Substitutions in a nanobody against a bacterial VapC toxin

The target is a bacterial VapC family toxin from a type II toxin-antitoxin system: MLALVDSGAQVGISAVAWYEFSRGPRTPQQLAVARSFFGPEGVASFSEAVAADAAEVFRSLGCPRTRGNDIAIGVTAVHHGALLLTRNMRDFAGIPDLQLLQA

The starting nanobody binder, numbered sequentially along its chain: QVQLVESGGGLVQPGGSLRLSCAASGFTFSDYVMSWVRQAPGEGFEWVSSININGITLDGDSAKGRFTTSRDDAKNTLYLQMSNLQPEDTGVYYCATSSGFFIRRGSGSWGQGTQVTVSS

A model of the two together, with the target as the first chain:
Amino acid sequence: MLALVDSGAQVGISAVAWYEFSRGPRTPQQLAVARSFFGPEGVASFSEAVAADAAEVFRSLGCPRTRGNDIAIGVTAVHHGALLLTRNMRDFAGIPDLQLLQA
Amino acid sequence: QVQLVESGGGLVQPGGSLRLSCAASGFTFSDYVMSWVRQAPGEGFEWVSSININGITLDGDSAKGRFTTSRDDAKNTLYLQMSNLQPEDTGVYYCATSSGFFIRRGSGSWGQGTQVTVSS
């Protein structure tokens, strides 16, 4: 569960974060347990609107090559009005309107 | 209208115990993952724990071994049993729904909080 906390939003999980968690060595049972902590909203899509905003944030932060996924995750949380749960607060620095929840 | 009302906070000495309650209304409590969040003076928000609809819990580092989260779906109530409290546990404790941020009802998905103060 530490990996889920490191990668996901409190009110659900972004599709990008879910991909990062799920591509690891997970059993079907581990995925089912993790999914049981997402509310009725489930996995939040990486929509065209979110992608456009994330691209603008990426450019505004100086095109940080290693932060692409984190920016996508953070912008998803902003679009849902959600706090983003993370142990890695620094990874999400500078994303406009993002509120963080320390794990 | 979603309402979450926290209670049970107070002043305790180091090593003491408290039981917090969160009374929920305005939604189907049994369908939601519930969480405890806290904020120390001058600090950001810290996740304490979450409990899913089946009663399985995830605990933050601050809660492991000391705090127990439970729910009573018949009473629409979330509980946090805190033990071995220390001064760094001082803060305002809020309950929240995991889907409350998506409700967008003008008010947050959090209650007003209950103050916990741990000092000698």

All structures and binding outcomes here are computer predictions, not measurements.

Step 1. What happens when the binder takes p.Asn52Ile and p.Leu58Gln in CDR2, with p.Phe101Ile in CDR3? Prediction: binding is expected to weaken greatly. In the parent sequence, Asn52 hydrogen-bonds to target Ser36, Asn52 and Leu58 both lie against target Phe37, and Phe101 only grazes the target. The variant cannot be placed reliably. Losing a hydrogen bond and a nonpolar contact could explain this, though neither is tested alone.

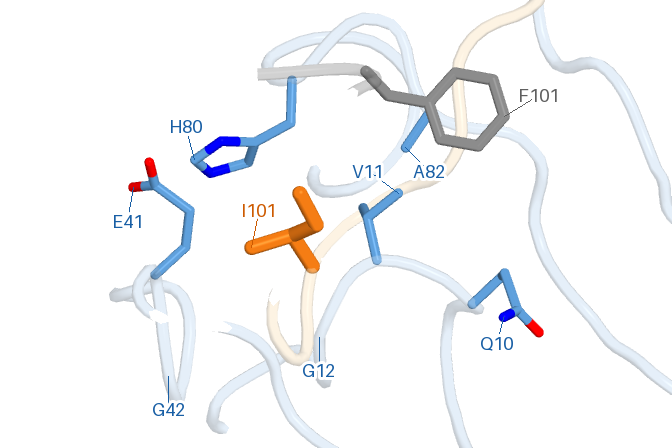
The site of p.Phe101Ile near target Val11, His80 and Ala82, with the old side chain gray, the new one orange and target residues blue. Each close-up shows one of several predicted models, with close polar atoms joined by dashes; a bond that most other predictions lack is treated as absent in the text.

Step 2. How does CDR3 respond to p.Ser98Gly with p.Phe102Ala? Prediction: the pair comes out ahead and becomes the parent sequence. Ser98 had brushed target Gly39, and Phe102 had rested on target His80. Neither replacement keeps a stable contact, and the binder shifts. Smaller side chains may let the loop settle differently, since binder Phe101 now meets target Phe38 and Leu85.

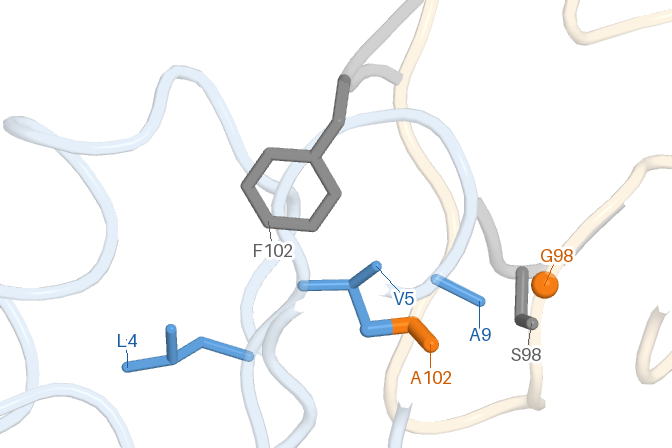
The substitutions p.Phe102Ala and p.Ser98Gly, shown with target Leu4, Val5 and Ala9.

Step 3. What does p.Arg105Leu do in CDR3? Prediction: it is neutral, and the parent sequence stays. Arg105 scarcely reaches target Leu83. In a shifted pose, leucine contacts target Gly81, Ala82, Leu83 and Gln99 and makes a backbone hydrogen bond with Gly81. These added contacts bring no predicted advantage.

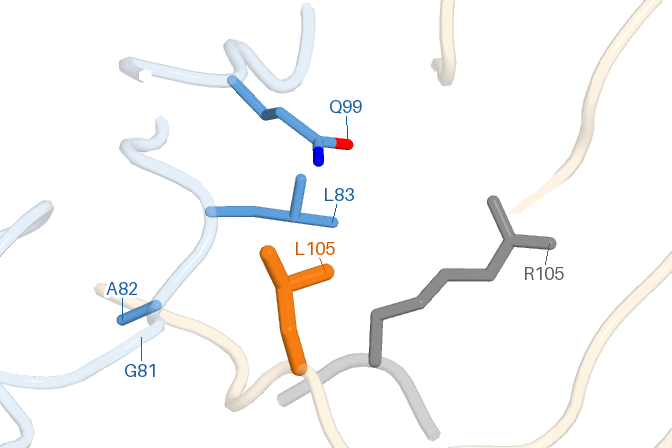
The substitution p.Arg105Leu beside target Gly81, Ala82, Leu83 and Gln99.

Step 4. How do p.Asn52Ser, p.Ser99Ile and p.Phe101Tyr fare together? Prediction: the calculation disfavors them. The binder moves, and Ser52 keeps contact with target Phe37 but loses the hydrogen bond to Ser36. Tyr101 gives up phenylalanine's packing on target Phe38 and Leu85, while Ile99 makes only glancing contacts. Serine may be too short, or tyrosine's hydroxyl ill suited to a nonpolar patch.

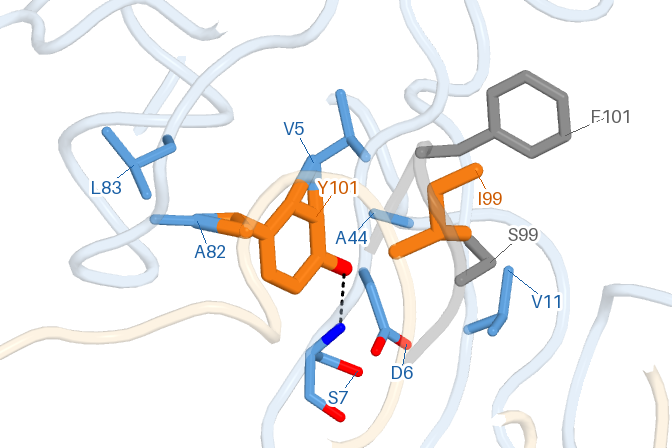
The substitutions p.Phe101Tyr and p.Ser99Ile, with target residues including Val11, Ala82 and Leu83.

Step 5. What follows from p.Gly100Tyr in CDR3? Prediction: it is deleterious. Neither residue holds a steady contact with the target, but the pose changes and binder Asn52 stops packing against target Ser36. The large ring may disturb the loop while offering nothing in return.

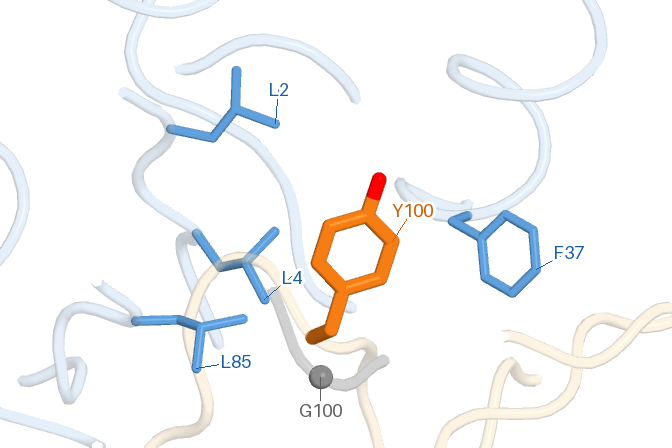
The substitution p.Gly100Tyr, shown with target Leu4, Phe37 and Leu85.

Step 6. What is the effect of p.Ala102Met? Prediction: binding is expected to stay about the same, so alanine remains. Methionine reaches target Ile13, Ala77 and Leu84, where alanine had no lasting contact, and binder Phe101 gains a backbone hydrogen bond with target Leu85. The flexible, nonpolar chain seems to fit, though the contacts do not explain the lack of gain.

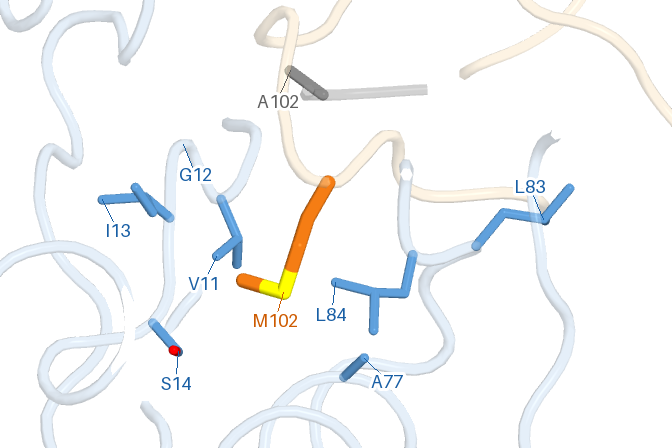
The substitution p.Ala102Met among target Ile13, Ala77 and Leu84.

Step 7. How does CDR2 take p.Asn52Thr with p.Thr57Ser? Prediction: the pair comes out far behind. No dependable pose remains. Thr57 had only skimmed target Phe37, so the likelier cause is the loss of Asn52, whose amide may reach target Ser36 in a way that threonine's shorter, branched side chain cannot.

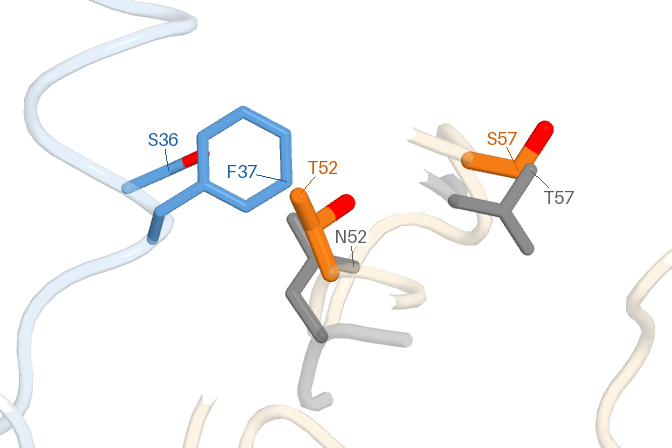
The substitutions p.Asn52Thr and p.Thr57Ser near target Ser36 and Phe37.

Step 8. What about p.Tyr32Leu in CDR1 with p.Ile56Ser in CDR2? Prediction: they are strongly deleterious. Tyr32 has no persistent target contact in the parent sequence, whereas Ile56 leans on target Phe37. The variant's position is too uncertain to read, but a small polar serine plausibly leaves that ring poorly covered.

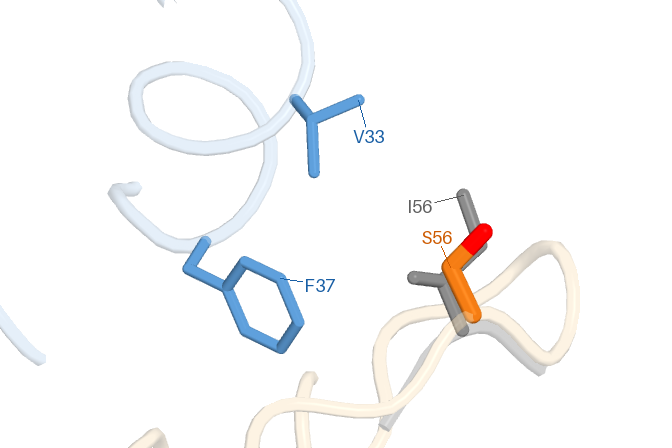
The site of p.Ile56Ser beside target Val33 and Phe37.

Step 9. Where do p.Ile56Val and p.Ser99Arg leave the design? Prediction: they are expected to weaken binding. Valine still meets target Phe37, while position 99 trades a faint contact with that ring for one with target Val11. The binder shifts, and its Asn52 no longer packs on target Ser36. Either the shorter valine or the long, charged arginine could be responsible.

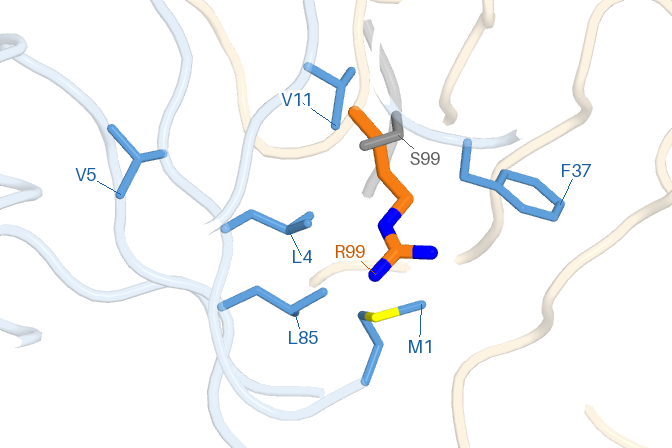
The substitution p.Ser99Arg, with target residues including Val11, Phe37 and Leu85.

Step 10. What comes of p.Ile51Leu in CDR2 with p.Ser99Asp? Prediction: the combination is disfavored by the calculation. Position 51 grazes target Phe37 before and after, while Asp99 leaves that ring and brushes target Gln10, Val11 and Gly12. Binder Ile56 gains contact with target Val33, but Asn52 again loses its packing on target Ser36. Aspartate's charge may lack a partner here.

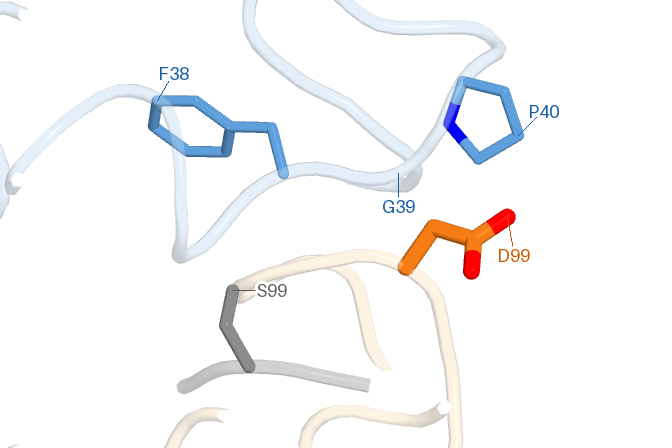
The substitution p.Ser99Asp, shown with target Phe38, Gly39 and Pro40.

Step 11. What does p.Ser50Arg do in CDR2? Prediction: it is expected to weaken binding sharply. Ser50 sits directly against target Phe37, and with arginine no credible complex emerges. As this is the only substitution, the position itself matters, probably because there is little room beside the ring.

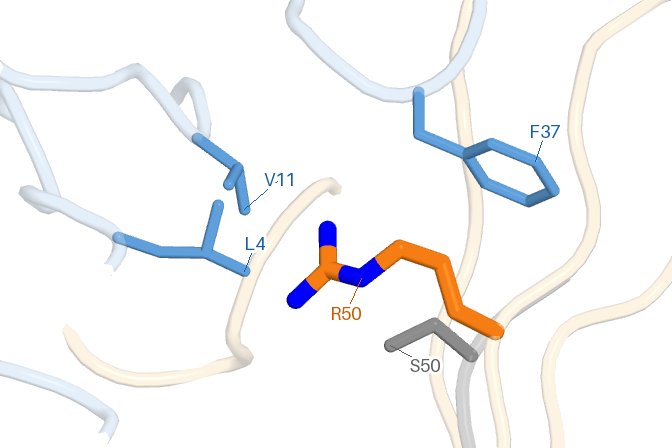
The site of p.Ser50Arg near target Leu4, Val11 and Phe37.

Step 12. How do p.Tyr32Leu, p.Val33Ile and p.Phe101Tyr perform as a set? Prediction: they come out behind. In a shifted pose, Leu32 finds target Ala9, and Ile33 adds target Phe38 to its contact with Phe37. Tyr101 touches both rings and bonds to the backbone of target Leu4, but loses target Leu85. Binder residues 102 to 104 also gain contacts, so the contacts offer no clear reason for the decline.

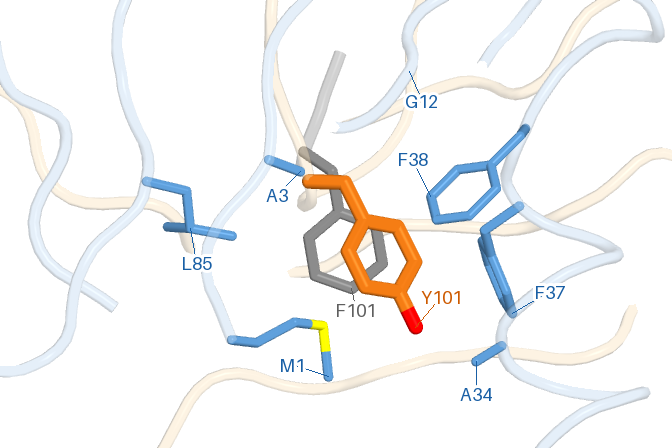
The substitution p.Phe101Tyr among target Phe37, Phe38 and Leu85.

Step 13. What happens with p.Gly98Leu and p.Ala102Phe? Prediction: the pair is deleterious. Phe102 makes broad new contact, including target Ile13, Ala77, His80 and Leu84, while Leu98, like glycine, has no steady partner. The binder shifts. Leucine may restrict the loop, but the two effects cannot be separated.

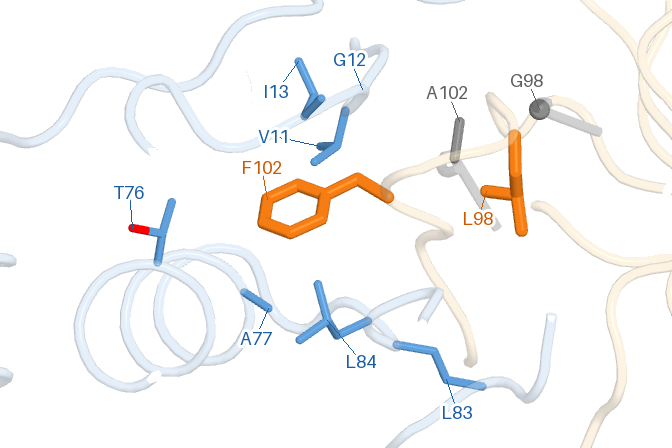
The substitutions p.Ala102Phe and p.Gly98Leu, with target residues including Ile13, Ala77 and Leu84.

Step 14. What is the result of p.Gly98Ser, p.Ala102Phe and p.Arg104Gly? Prediction: the calculation disfavors the trio. Phe102 settles against target residues including Leu4, Ile13 and Ala82, and Ser98 just reaches target Ala9. Position 104 touches the target only lightly with either residue. The contacts leave the result unexplained, although moving glycine from 98 to 104 could change how the loop bends.

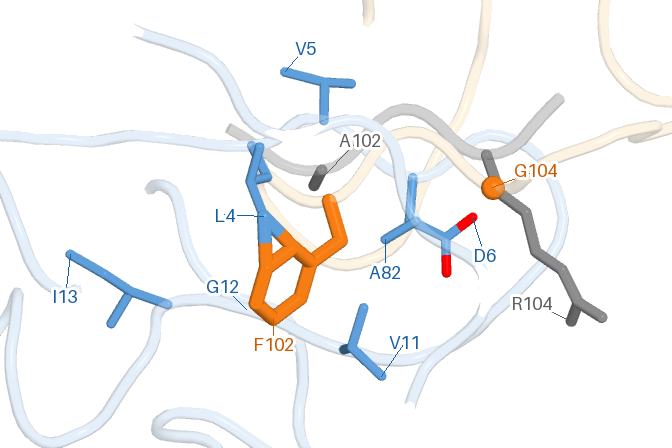
The substitutions p.Ala102Phe and p.Arg104Gly, with target residues including Leu4, Ile13 and Ala82.

Step 15. How do p.Ile56Leu, p.Gly100Thr and p.Ala102Phe fare together? Prediction: they are expected to strengthen binding, and become the parent sequence. Leu56 maintains contact with target Phe37, and Thr100, unlike glycine, packs on that residue and bonds to its backbone. Phe102 meets target Ala77, Ala82 and Leu84, among others. Binder Phe101 gains a backbone bond with target Leu85, while binder Ser99 and Ile103 reach target Phe38 and Leu101, respectively. No substitution earns the credit alone, but the value of Phe102 seems to depend on its neighbors.

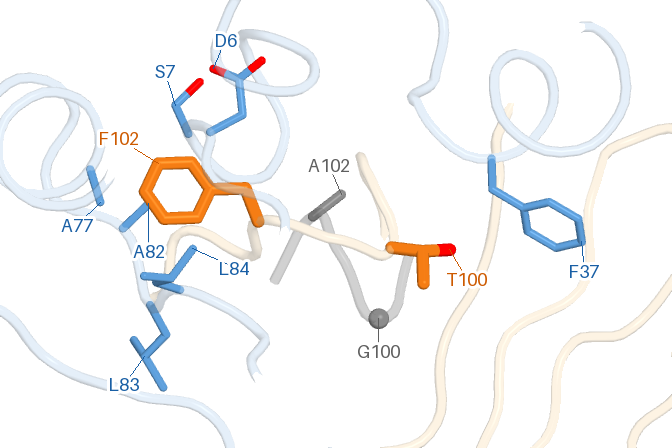
The substitutions p.Ala102Phe and p.Gly100Thr, with target residues including Phe37, Ala77 and Leu84.

Step 16. What follows from p.Ser50His? Prediction: it comes out far behind. Histidine still touches target Phe37, but the binder is displaced. Its Thr100 loses the backbone bond to that residue, and its Tyr32 and Ser99 lose target Pro40 and Phe38, respectively. Together with the arginine result, this suggests that position 50 needs a small side chain.

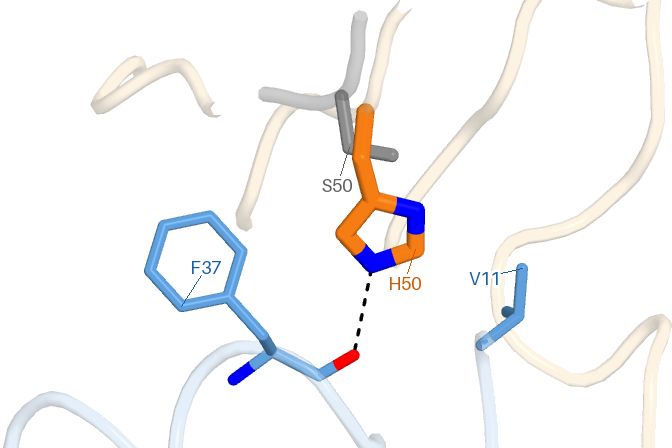
The substitution p.Ser50His beside target Val11 and Phe37.

Step 17. What do p.Asn52Phe, p.Gly98His and p.Phe101Leu do together? Prediction: they are strongly disfavored. The variant has no trustworthy pose. Phe52 cannot supply asparagine's hydrogen bond to target Ser36, and leucine replaces a ring nestled among target Leu4, Phe37, Phe38 and Leu85. Gly98 had no stable contact, but histidine could alter the loop, so any of the three may contribute.

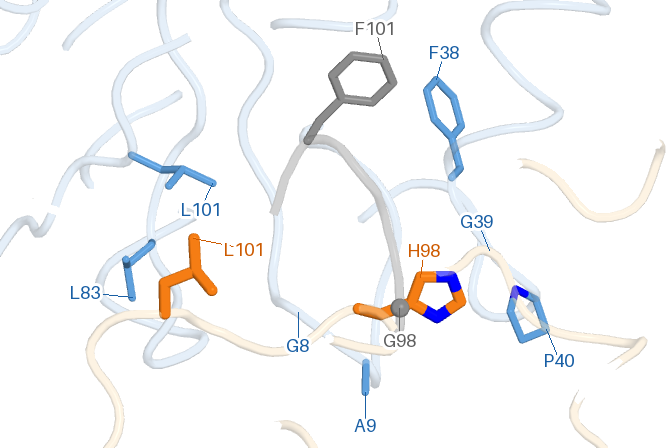
The sites of p.Phe101Leu and p.Gly98His, with target residues including Phe38, Gly39 and Leu83.

Step 18. What is the effect of p.Leu56Ile with p.Arg105Tyr? Prediction: binding is expected to weaken. Both residues at 56 contact target Phe37, but Tyr105 only skims target Leu83, against which arginine now packs. That loss may matter. Binder Lys64 also moves away from the similarly charged target Arg87, which should help but evidently does not compensate.

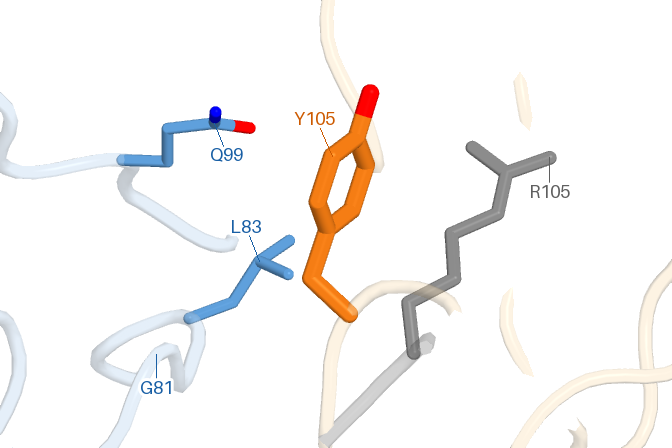
The substitution p.Arg105Tyr near target Gly81, Leu83 and Gln99.

Step 19. What does p.Thr57Leu do in CDR2? Prediction: it is beneficial and is carried forward. Leucine, like threonine, hardly touches target Phe37. Elsewhere, binder Ser99 gains a hydrogen bond to that residue's backbone, while binder Phe101 loses contact with target Leu4. The benefit is probably indirect, through a small adjustment of the loops.

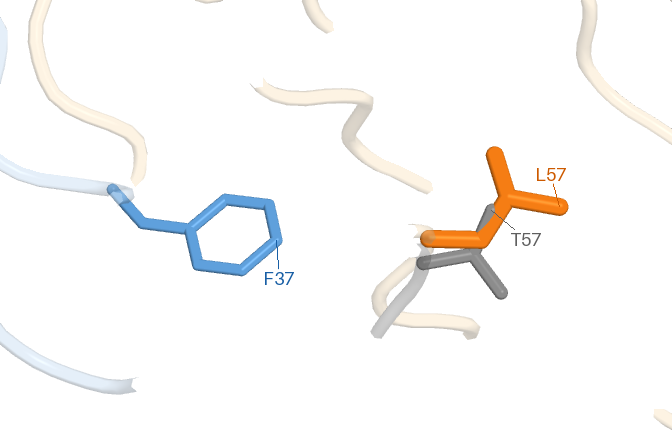
The substitution p.Thr57Leu beside target Phe37.

The best design comes from step 19 and carries p.Ile56Leu, p.Thr57Leu, p.Ser98Gly and p.Gly100Thr, with Phe102 restored. It comes out far ahead of the start in the prediction, although its modelled interface is only moderately certain.

Its sequence is: QVQLVESGGGLVQPGGSLRLSCAASGFTFSDYVMSWVRQAPGEGFEWVSSININGLLLDGDSAKGRFTTSRDDAKNTLYLQMSNLQPEDTGVYYCATGSTFFIRRGSGSWGQGTQVTVSS

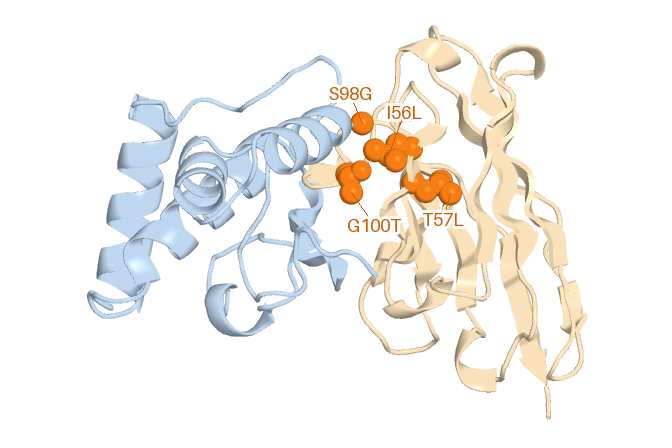
The whole final complex, with the target pale blue, the binder pale orange and side chains that differ from the start as orange spheres.

The predictions favor a binder that surrounds Phe37 on the target's helix. Binder Val33, Leu56 and Leu58 supply nonpolar cover, a small Ser50 fits close to the ring, and Asn52 hydrogen-bonds to target Ser36. Compact, polar Ser99 and Thr100 bond to the backbone of target Phe37, with leucine preferred over threonine at binder position 57 and glycine retained at 98.

The favored design also grips the target's strands. Binder Phe101 bridges target Phe38 and Leu85, and Phe102 covers target Ile13, Ala77, His80 and Leu84. Binder residues 101, 103 and 105 make backbone bonds with target Leu85, Leu83 and Gly81, respectively. In the framework, never varied here, Val37, Phe45, Trp47 and Trp110 cover target Leu83, Leu85 and Leu101, and Asp61 forms a salt bridge with target Arg87.

The clearest things to avoid in the binder are bulk at 50 and tyrosine at 100. Every variant replacing Asn52, Ser99 or Phe101 is also disfavored, though always alongside other substitutions. Extra contacts alone do not ensure a predicted gain, and the calculation favors those that leave the hold on target Ser36 and Phe37 intact.